Side-Chain Substitutions in an Antibody Fv Against Thioredoxin

The target is thioredoxin: MSDKIIHITDASFATEVLNASSPVLVDFWAAWCGPCKMIAPILDEVAEEYTGKLTIAKLNIDENPGTAPKYGIRGIPTLLLFKNGEVAATKVGALSKTQLKEFLDENL

The starting Fv, with its heavy chain (HC) and light chain (LC) each numbered sequentially, is: VH: EVQLVQSGAEVKKPGSSVKVSCKASGGTFRYYNISWVRQAPGQGLEWMGGIILLFGSTNYAQKFQGRVTITADESTSTAYMELSSLRSEDTAVYYCAREHLIHGIDPDEIASWGQGTLVTVSS VL: NFMLTQPHSVSESPGKTVTISCTRSSGNIRANFVYWYQQRPGSAPTTVIYRNDERPSGVPDRFSGSIDSSSNSASLTISGLKTEDEADYYCQSNGSIPYNEVFGGGTKLTVL

Predicted structure:
């Protein structure tokens, strides 16, 4: 488990995502979501490899029900890439590490 | 296999209301996102609003805000769209469409459309 | 507030390839998913592409979706055109705050 992943809340979202100085990849997830658990170790690896380029944040939708609806999240896992406080790209589902890195490299 | 079956066609007078039902079968209803989309004769598709059942949250298109109400009954696996203060320009086919909240499942469980409900508003 | 612009109509011969464009007027097209729907006269729409480039089961692999960030557009490509592909095609995407879904105006595909 990487200590580079930040765990955010509805209350911290503005400070930690919208006002962040570097890009933030937000993972919308829940503990009962099998595919969400499948990408968790991939996110840990990518967080280490992309240090200085990207912050990876995780938002548990059960504990924090207010943010996902605001961004039209229609399913989980959903990855939203934020740049300068705005959504730059979206990706869903269980991804391979290669697919995630391609997604990030195309949109960072 | 998930199917969406809508209530039958209706003829309404101006000023009245209509409530269209959309019954889902198959899958787990709580994990559905339901959108309501209409199509006036000879026109394109127009989003009216939707509901995310897990969150109990609704969103409505600005054009319909104040006239549309979207609800759901988990015990019957049925979503509803009610449109009030009907006008002749509300004559359209009304569709429900569904998307599954959990991604990475069977593609056939991800998205589907109901058969449509014709609502005719005439004097 | 944004619009999705599609050509009003396209035509092509059987066996050929057609591409239908869908251009987003504002906001980054990659910030939200693009969906593509096929609608034959008198029928409900059916999904042919979801989440930019994914095909539902039963949709032939000659249907494909793509995103071009530089033109802020999505494309539906249909190769090996068949006469049963004649239909109206709609793209759809959404806005985030407030959440709303927007459909393109639709494209009538004719297979000559």
């Amino acid at each position: 488990m990487s200590d580079k992943i930040i765990h955010i809340t509805d209350a911290s979202f503005a400070t930690e995502v919208l006002n962040a100085s570097s890009p933030v990849l937000v993972d919308f997830w829940a503990a009962w979501c099998g595919p969400c658990k499948m990408i968790a170790p991939i996110l840990d690896e990518v967080a280490e490899e992309y240090t200085g380029k990207l912050t990876i944040a995780k938002l548990n939708i059960d504990e924090n029900p207010g943010t996902a609806p605001k961004y039209g999240i229609r399913g989980i896992p959903t990855l939203l890439l934020f740049k300068n406080g705005e959504v730059a790209a979206t990706k869903v589902g269980a991804l391979s590490k290669t697919q995630l890195k391609e997604f990030l490299d195309e949109n960072l | 296999e998930v199917q969406l079956v809508q209530s039958g066609a209706e003829v309404k007078k101006p000023g009245s209301s209509v409530k269209v039902s959309c019954k889902a079968s198959g899958g787990t209803f709580r994990y559905y996102n339901i959108s309501w989309v209409r199509q006036a004769p000879g026109q394109g598709l127009e989003w009216m609003g939707g509901i995310i059942l897990l969150f109990g949250s609704t969103n409505y298109a600005q054009k319909f805000q104040g006239r549309v109400t979207i609800t759901a009954d988990e015990s019957t696996s049925t979503a509803y769209m009610e449109l009030s203060s009907l006008r002749s320009e509300d004559t359209a086919v009304y569709y429900c469409a569904r998307e599954h909240l959990i991604h990475g499942i069977d593609p056939d469980e991800i998205a589907s459309w109901g058969q449509g409900t014709l609502v005719t508003v005439s004097s | 507030n944004f619009m999705l612009t599609q050509p009003h109509s396209v035509s092509e011969s059987p066996g050929k390839t057609v591409t239908i464009s869908c251009t987003r007027s504002s906001g980054n097209i990659r910030a939200n998913f693009v969906y593509w729907y096929q609608q034959r006269p008198g029928s409900a729409p059916t999904t042919v592409i979801y989440r930019n480039d994914e095909r539902p089961s039963g949709v032939p692999d000659r249907f494909s979706g793509s995103i071009d960030s530089s033109s802020n557009s999505a494309s539906l490509t249909i190769s090996g055109l068949k006469t049963e592909d004649e239909a109206d095609y709609y793209c759809q995407s959404n806005g985030s705050i407030p959440y709303n879904e927007v459909f393109g105006g639709g494209t009538k595909l004719t297979v000559l």

All structures here are computed rather than measured, so every effect on binding is a prediction.

Candidate 1. Our model suggests that LC N32T has little effect on recognition of the target relative to the starting design, our first baseline. Asparagine at this CDR-L1 position only grazes target Thr90, and threonine does the same. Exchanging small polar residues at so marginal a contact probably changes little, and the baseline stands.

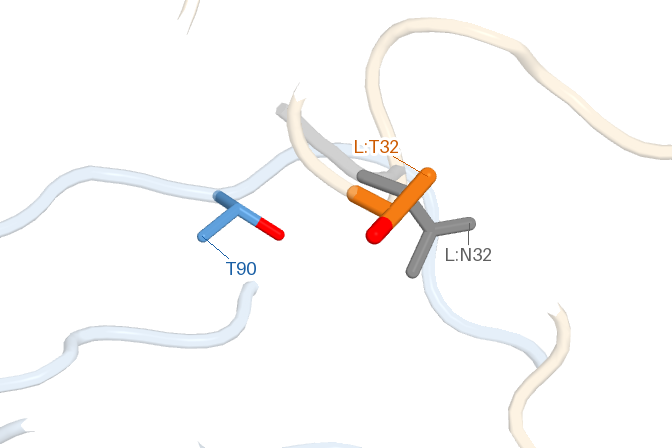
LC N32T beside target Thr90, with the old side chain gray, the new one orange and the target blue. In every panel, a dashed line is a polar contact in that particular model; the text counts only contacts that most of the models share.

Candidate 2. If you make LC S96F, predicted binding stays about level. The CDR-L3 serine rests against target Tyr71, while the larger phenylalanine also reaches target Val87. The added nonpolar contact brings no evident benefit, so serine stays.

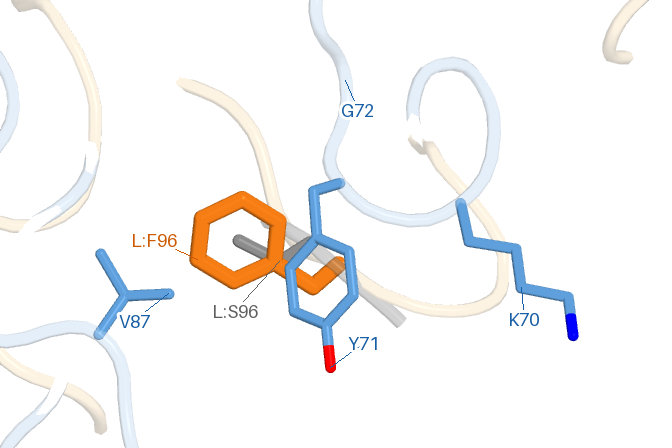
LC S96F with target Lys70, Tyr71, Gly72 and Val87.

Candidate 3. Taken alone, the LC Y99D variant is expected to bind about as tightly as the baseline. The CDR-L3 tyrosine lies against target Gly72 and Arg74 and hydrogen-bonds to the arginine. Aspartate could in principle pair with that positive charge, but its placement is uncertain, so the contacts cannot explain the result. Tyrosine is retained.

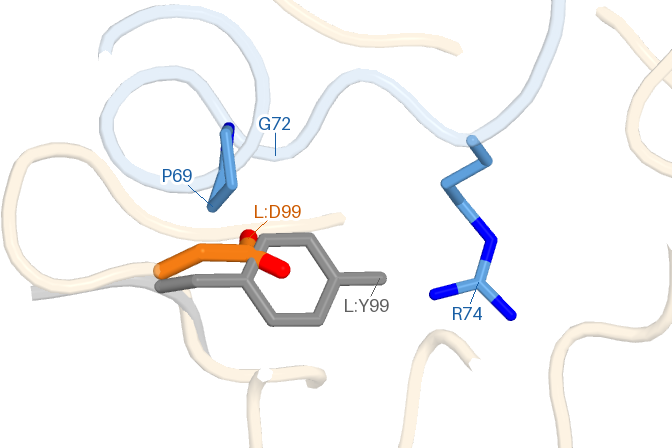
LC Y99D with target Pro69, Gly72 and Arg74.

Candidate 4. The sequence containing HC S57I binds with essentially unchanged tightness in the model. This CDR-H2 serine only brushes target Pro69. Isoleucine offers more nonpolar surface, but there is no reliable structure to show whether it meets the proline ring, and the substitution is set aside.

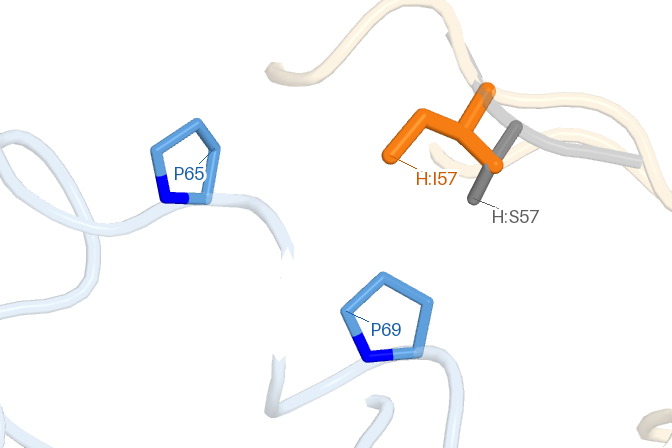
HC S57I with target Pro65 and Pro69.

Candidate 5. The LC S96N variant is predicted to bind about as tightly as the baseline, which stays in place. Serine contacts target Tyr71, whereas the asparagine cannot be positioned with confidence. Since serine, phenylalanine and asparagine fare alike, this position appears tolerant of both size and polarity.

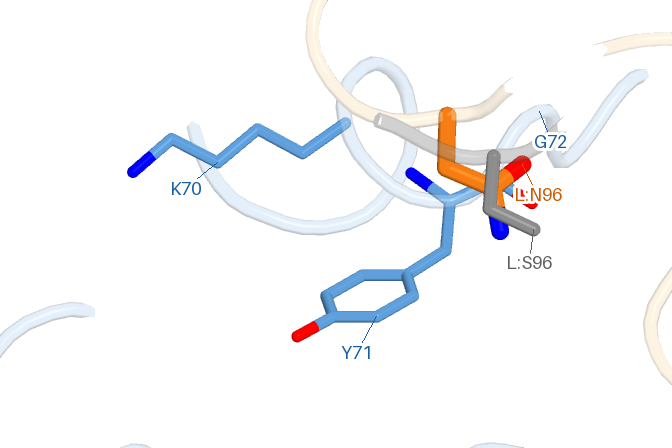
LC S96N with target Lys70, Tyr71 and Gly72.

Candidate 6. When it comes to HC L101F, predicted binding gets much better. The CDR-H3 leucine touches target Gly75 and shares a main-chain hydrogen bond with target Ile76. Phenylalanine keeps both interactions and extends its packing to target Trp32, Ile61, Arg74 and Ile76. Its broad, flat ring probably fills a largely hydrophobic hollow that leucine leaves partly empty. That gain apparently outweighs the losses elsewhere: HC Asn33 stops packing against target Arg74, and LC Asn28 and LC Arg30 lose their hydrogen bonds to the target backbone at Ala88 and Thr90, respectively. This candidate becomes the baseline.

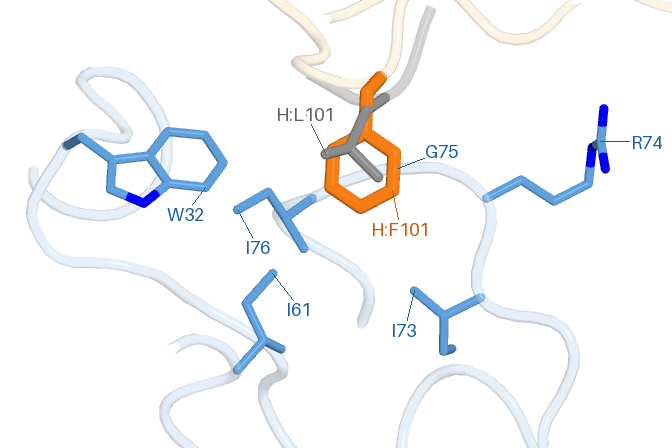
HC L101F with target Trp32, Ile61 and Ile73 through Ile76.

Candidate 7. Our model suggests that HC N33Y greatly hinders recognition of the target. The CDR-H1 asparagine hydrogen-bonds to the backbone of target Arg74. Tyrosine leans on that arginine without making the bond, and HC Ile52 loses its own contact with it. The bulky ring seems a poor replacement for a precisely placed amide, even though the hydrogen bonds from LC Asn28 and LC Arg30 return. Asparagine stays.

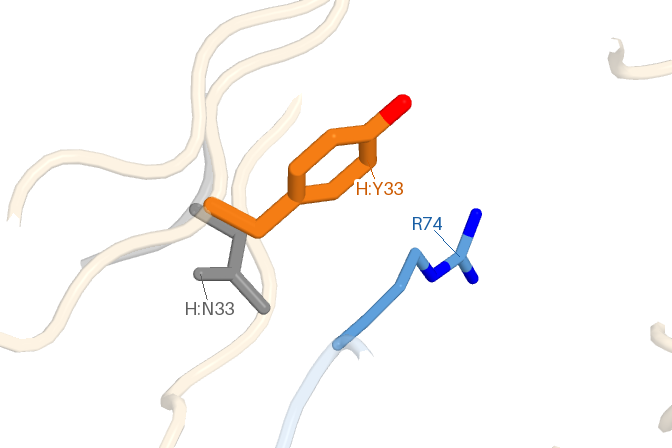
HC N33Y with target Arg74.

Candidate 8. If you make HC N33E, computed binding drops sharply. Glutamate might seem a natural partner for target Arg74, but it is longer than asparagine and lacks the amide that can donate a hydrogen bond to the target backbone. This explanation is tentative because the variant's structure is uncertain. The baseline is unchanged.

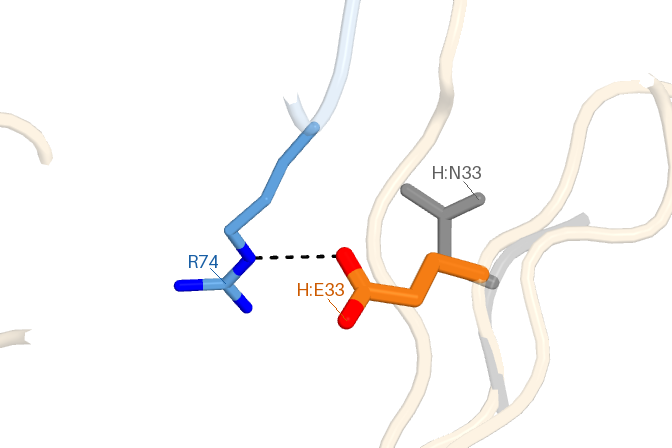
HC N33E with target Arg74.

Candidate 9. Taken as a pair, HC F55V + HC H103W is expected to bind far less tightly than the baseline. In CDR-H2, phenylalanine covers Ala68 and Pro69 on a target helix, while the smaller valine only skims target Ile61. In CDR-H3, tryptophan preserves histidine's contacts with target Gly75 and Val92 and its main-chain bond to target Ile76, and adds contact with target Arg74. The Fv also shifts, gaining some LC contacts but parting HC Tyr31 from target Trp32. Lost helix packing, crowding by tryptophan or both could be responsible, and neither substitution is kept.

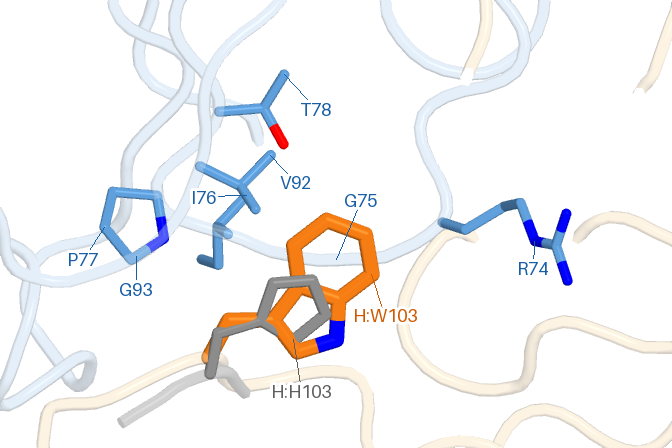
HC H103W with nearby target residues, including Arg74, Gly75, Ile76 and Val92.

Candidate 10. The sequence containing HC I105L has about the same modelled affinity as the baseline. Both isomers pack against target Pro35 from CDR-H3, which suggests that this nonpolar contact is insensitive to where the side chain branches. Isoleucine remains.

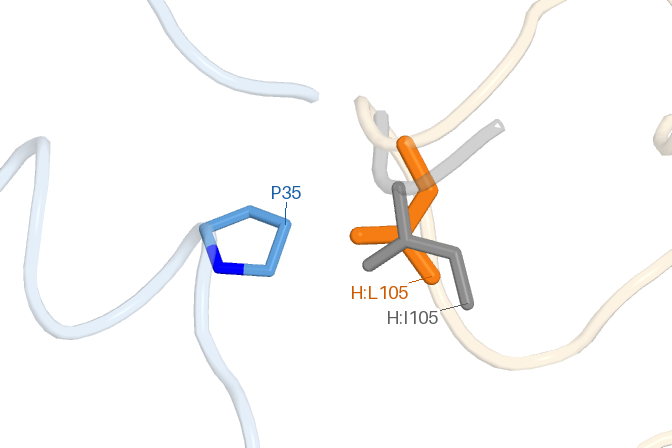
HC I105L with target Pro35.

Candidate 11. The LC F33Y variant is computed to bind about as tightly as the baseline. The CDR-L1 ring sits against target Val92 in either case, and tyrosine adds a hydrogen bond to that residue's backbone. The bond may only repay the cost of removing water from the hydroxyl. Phenylalanine is retained.

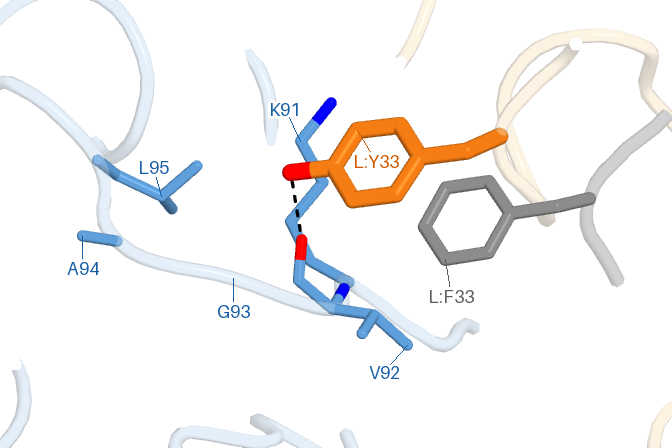
LC F33Y with target Lys91 through Leu95.

Candidate 12. With HC N33D, predicted binding gets much worse. Aspartate packs against target Arg74 and forms a salt bridge with it, but gives up asparagine's bond to the backbone. HC Ile52 also loses target Arg74 and HC Tyr31 loses target Trp32, although CDR-L1 gains contacts. Because aspartate is nearly the size of asparagine, bulk alone cannot explain this position. The poor showing of tyrosine, glutamate and aspartate alike points to the amide's hydrogen bond, and asparagine stays.

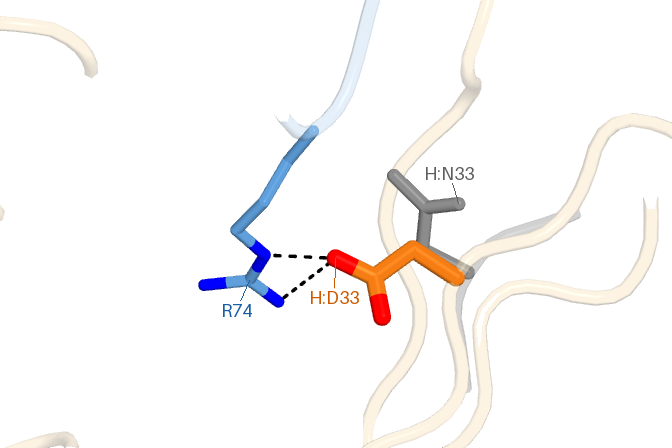
HC N33D with target Arg74.

Candidate 13. Our model suggests that HC F101R + LC E101Y severely hinders recognition of the target. Arginine makes no lasting contact, forfeiting phenylalanine's packing and the main-chain bond to target Ile76. In CDR-L3, tyrosine hydrogen-bonds to target Arg74, which glutamate scarcely reaches in this baseline. The Fv shifts, with HC Ile102 leaving target Trp32 and Pro35 and HC His103 leaving target Gly75. Placing a charge at a hydrophobic site is the likelier cause, though the two substitutions are not tested separately. Both are discarded.

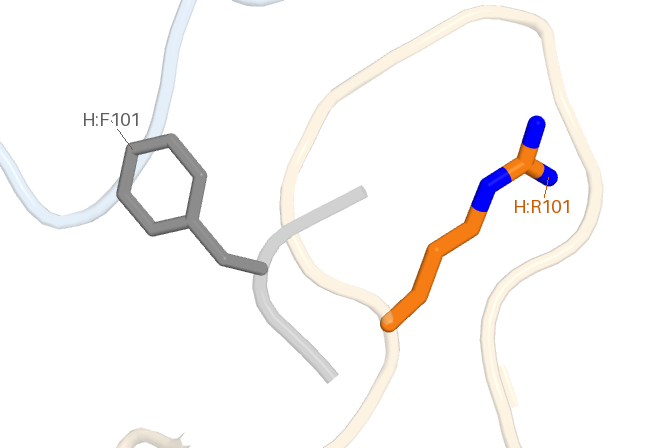
HC F101R, with the old binder laid onto the new pose and no target residue near enough to draw.

Candidate 14. If you make HC Y31F + LC E101D, predicted binding goes up. The CDR-H1 ring sheds its hydroxyl and still rests on target Trp32. The LC aspartate, though shorter than glutamate, turns a glancing contact with target Arg74 into a salt bridge. Better charge pairing and a less polar neighbor for the tryptophan are both plausible contributions, and neither can be credited alone. Both substitutions enter the baseline.

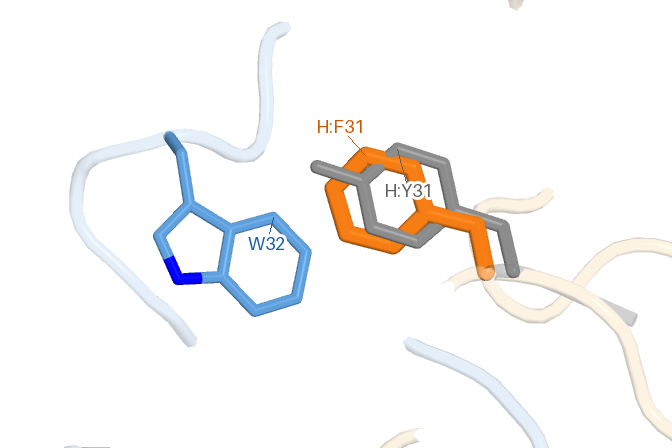
HC Y31F with target Trp32.

Candidate 15. Taken alone, the HC I102W variant is expected to bind less tightly than this new baseline. The CDR-H3 isoleucine fits against target Trp32 and Pro35. Tryptophan keeps the first contact but trades the proline for target Ile76, while HC Phe101 picks up target Ile73. A compact aliphatic group seems to suit this surface better than a large indole, so isoleucine stays.

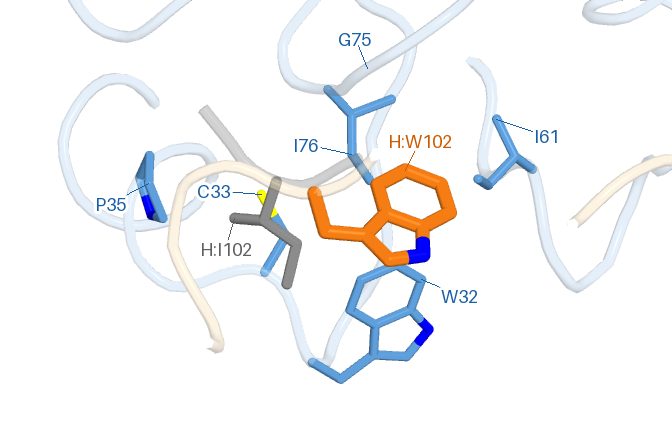
HC I102W with nearby target residues, including Trp32, Pro35 and Ile76.

Candidate 16. When it comes to HC L54I, modelled binding improves. Leucine and isoleucine both contact target Trp32 from CDR-H2, so that contact alone does not explain the difference. Elsewhere, HC Phe55 now reaches target Ile73 and HC Ile102 reaches target Cys33, suggesting that the altered branching lets neighboring residues settle more closely. The substitution is kept.

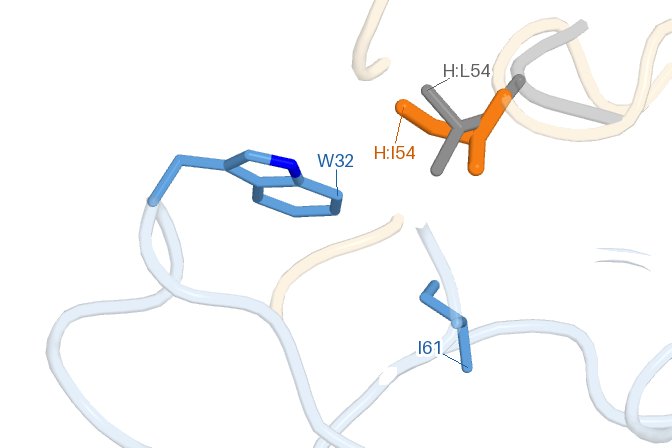
HC L54I with target Trp32 and Ile61.

The best design of the series is candidate 16, which carries HC Y31F + HC L54I + HC L101F + LC E101D and is predicted to bind far better than the start. Its interface is modelled with confidence, and its sequence is: VH: EVQLVQSGAEVKKPGSSVKVSCKASGGTFRFYNISWVRQAPGQGLEWMGGIILIFGSTNYAQKFQGRVTITADESTSTAYMELSSLRSEDTAVYYCAREHFIHGIDPDEIASWGQGTLVTVSS VL: NFMLTQPHSVSESPGKTVTISCTRSSGNIRANFVYWYQQRPGSAPTTVIYRNDERPSGVPDRFSGSIDSSSNSASLTISGLKTEDEADYYCQSNGSIPYNDVFGGGTKLTVL

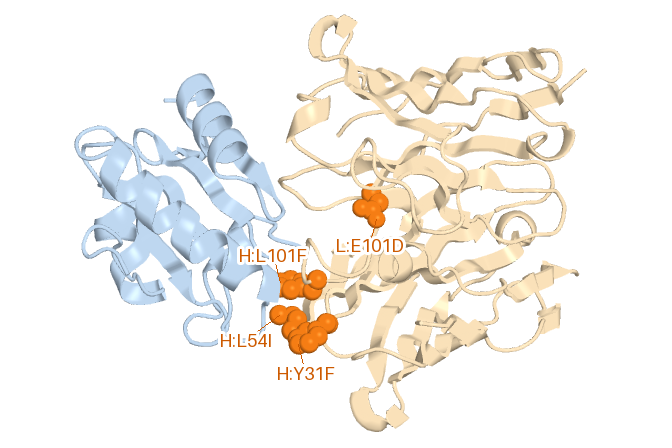
The final complex, with the target pale blue, the binder pale orange and the side chains that differ from the start as orange spheres.

Against this face of thioredoxin, the predictions favor a hydrophobic center supplied by the heavy chain. Phenylalanine at HC 101 brings the largest gain, spanning target Trp32, Ile61 and the loop from Arg74 to Ile76. Around target Trp32, the preferred design places isoleucines at HC 54 and HC 102 and an aromatic ring at HC 31. HC Phe55 covers target Ala68 and Pro69, while the main chains of HC Phe101 and HC His103 hydrogen-bond to target Ile76. The polar focus is target Arg74, where the favored arrangement is a neutral asparagine at HC 33 for the backbone and acidic residues, HC Glu99 and LC Asp101, for the charge.

The predictions argue against an acid or tyrosine at HC 33 and tryptophan at HC 102. They also disfavor HC F55V + HC H103W and HC F101R + LC E101Y, each assessed only as a pair. The substitutions tried at LC 32, 33, 96 and 99 and at HC 57 and 105 make little difference. A new contact is therefore no guarantee of better predicted binding, and it appears most useful when it leaves the central packing and backbone hydrogen bonds intact.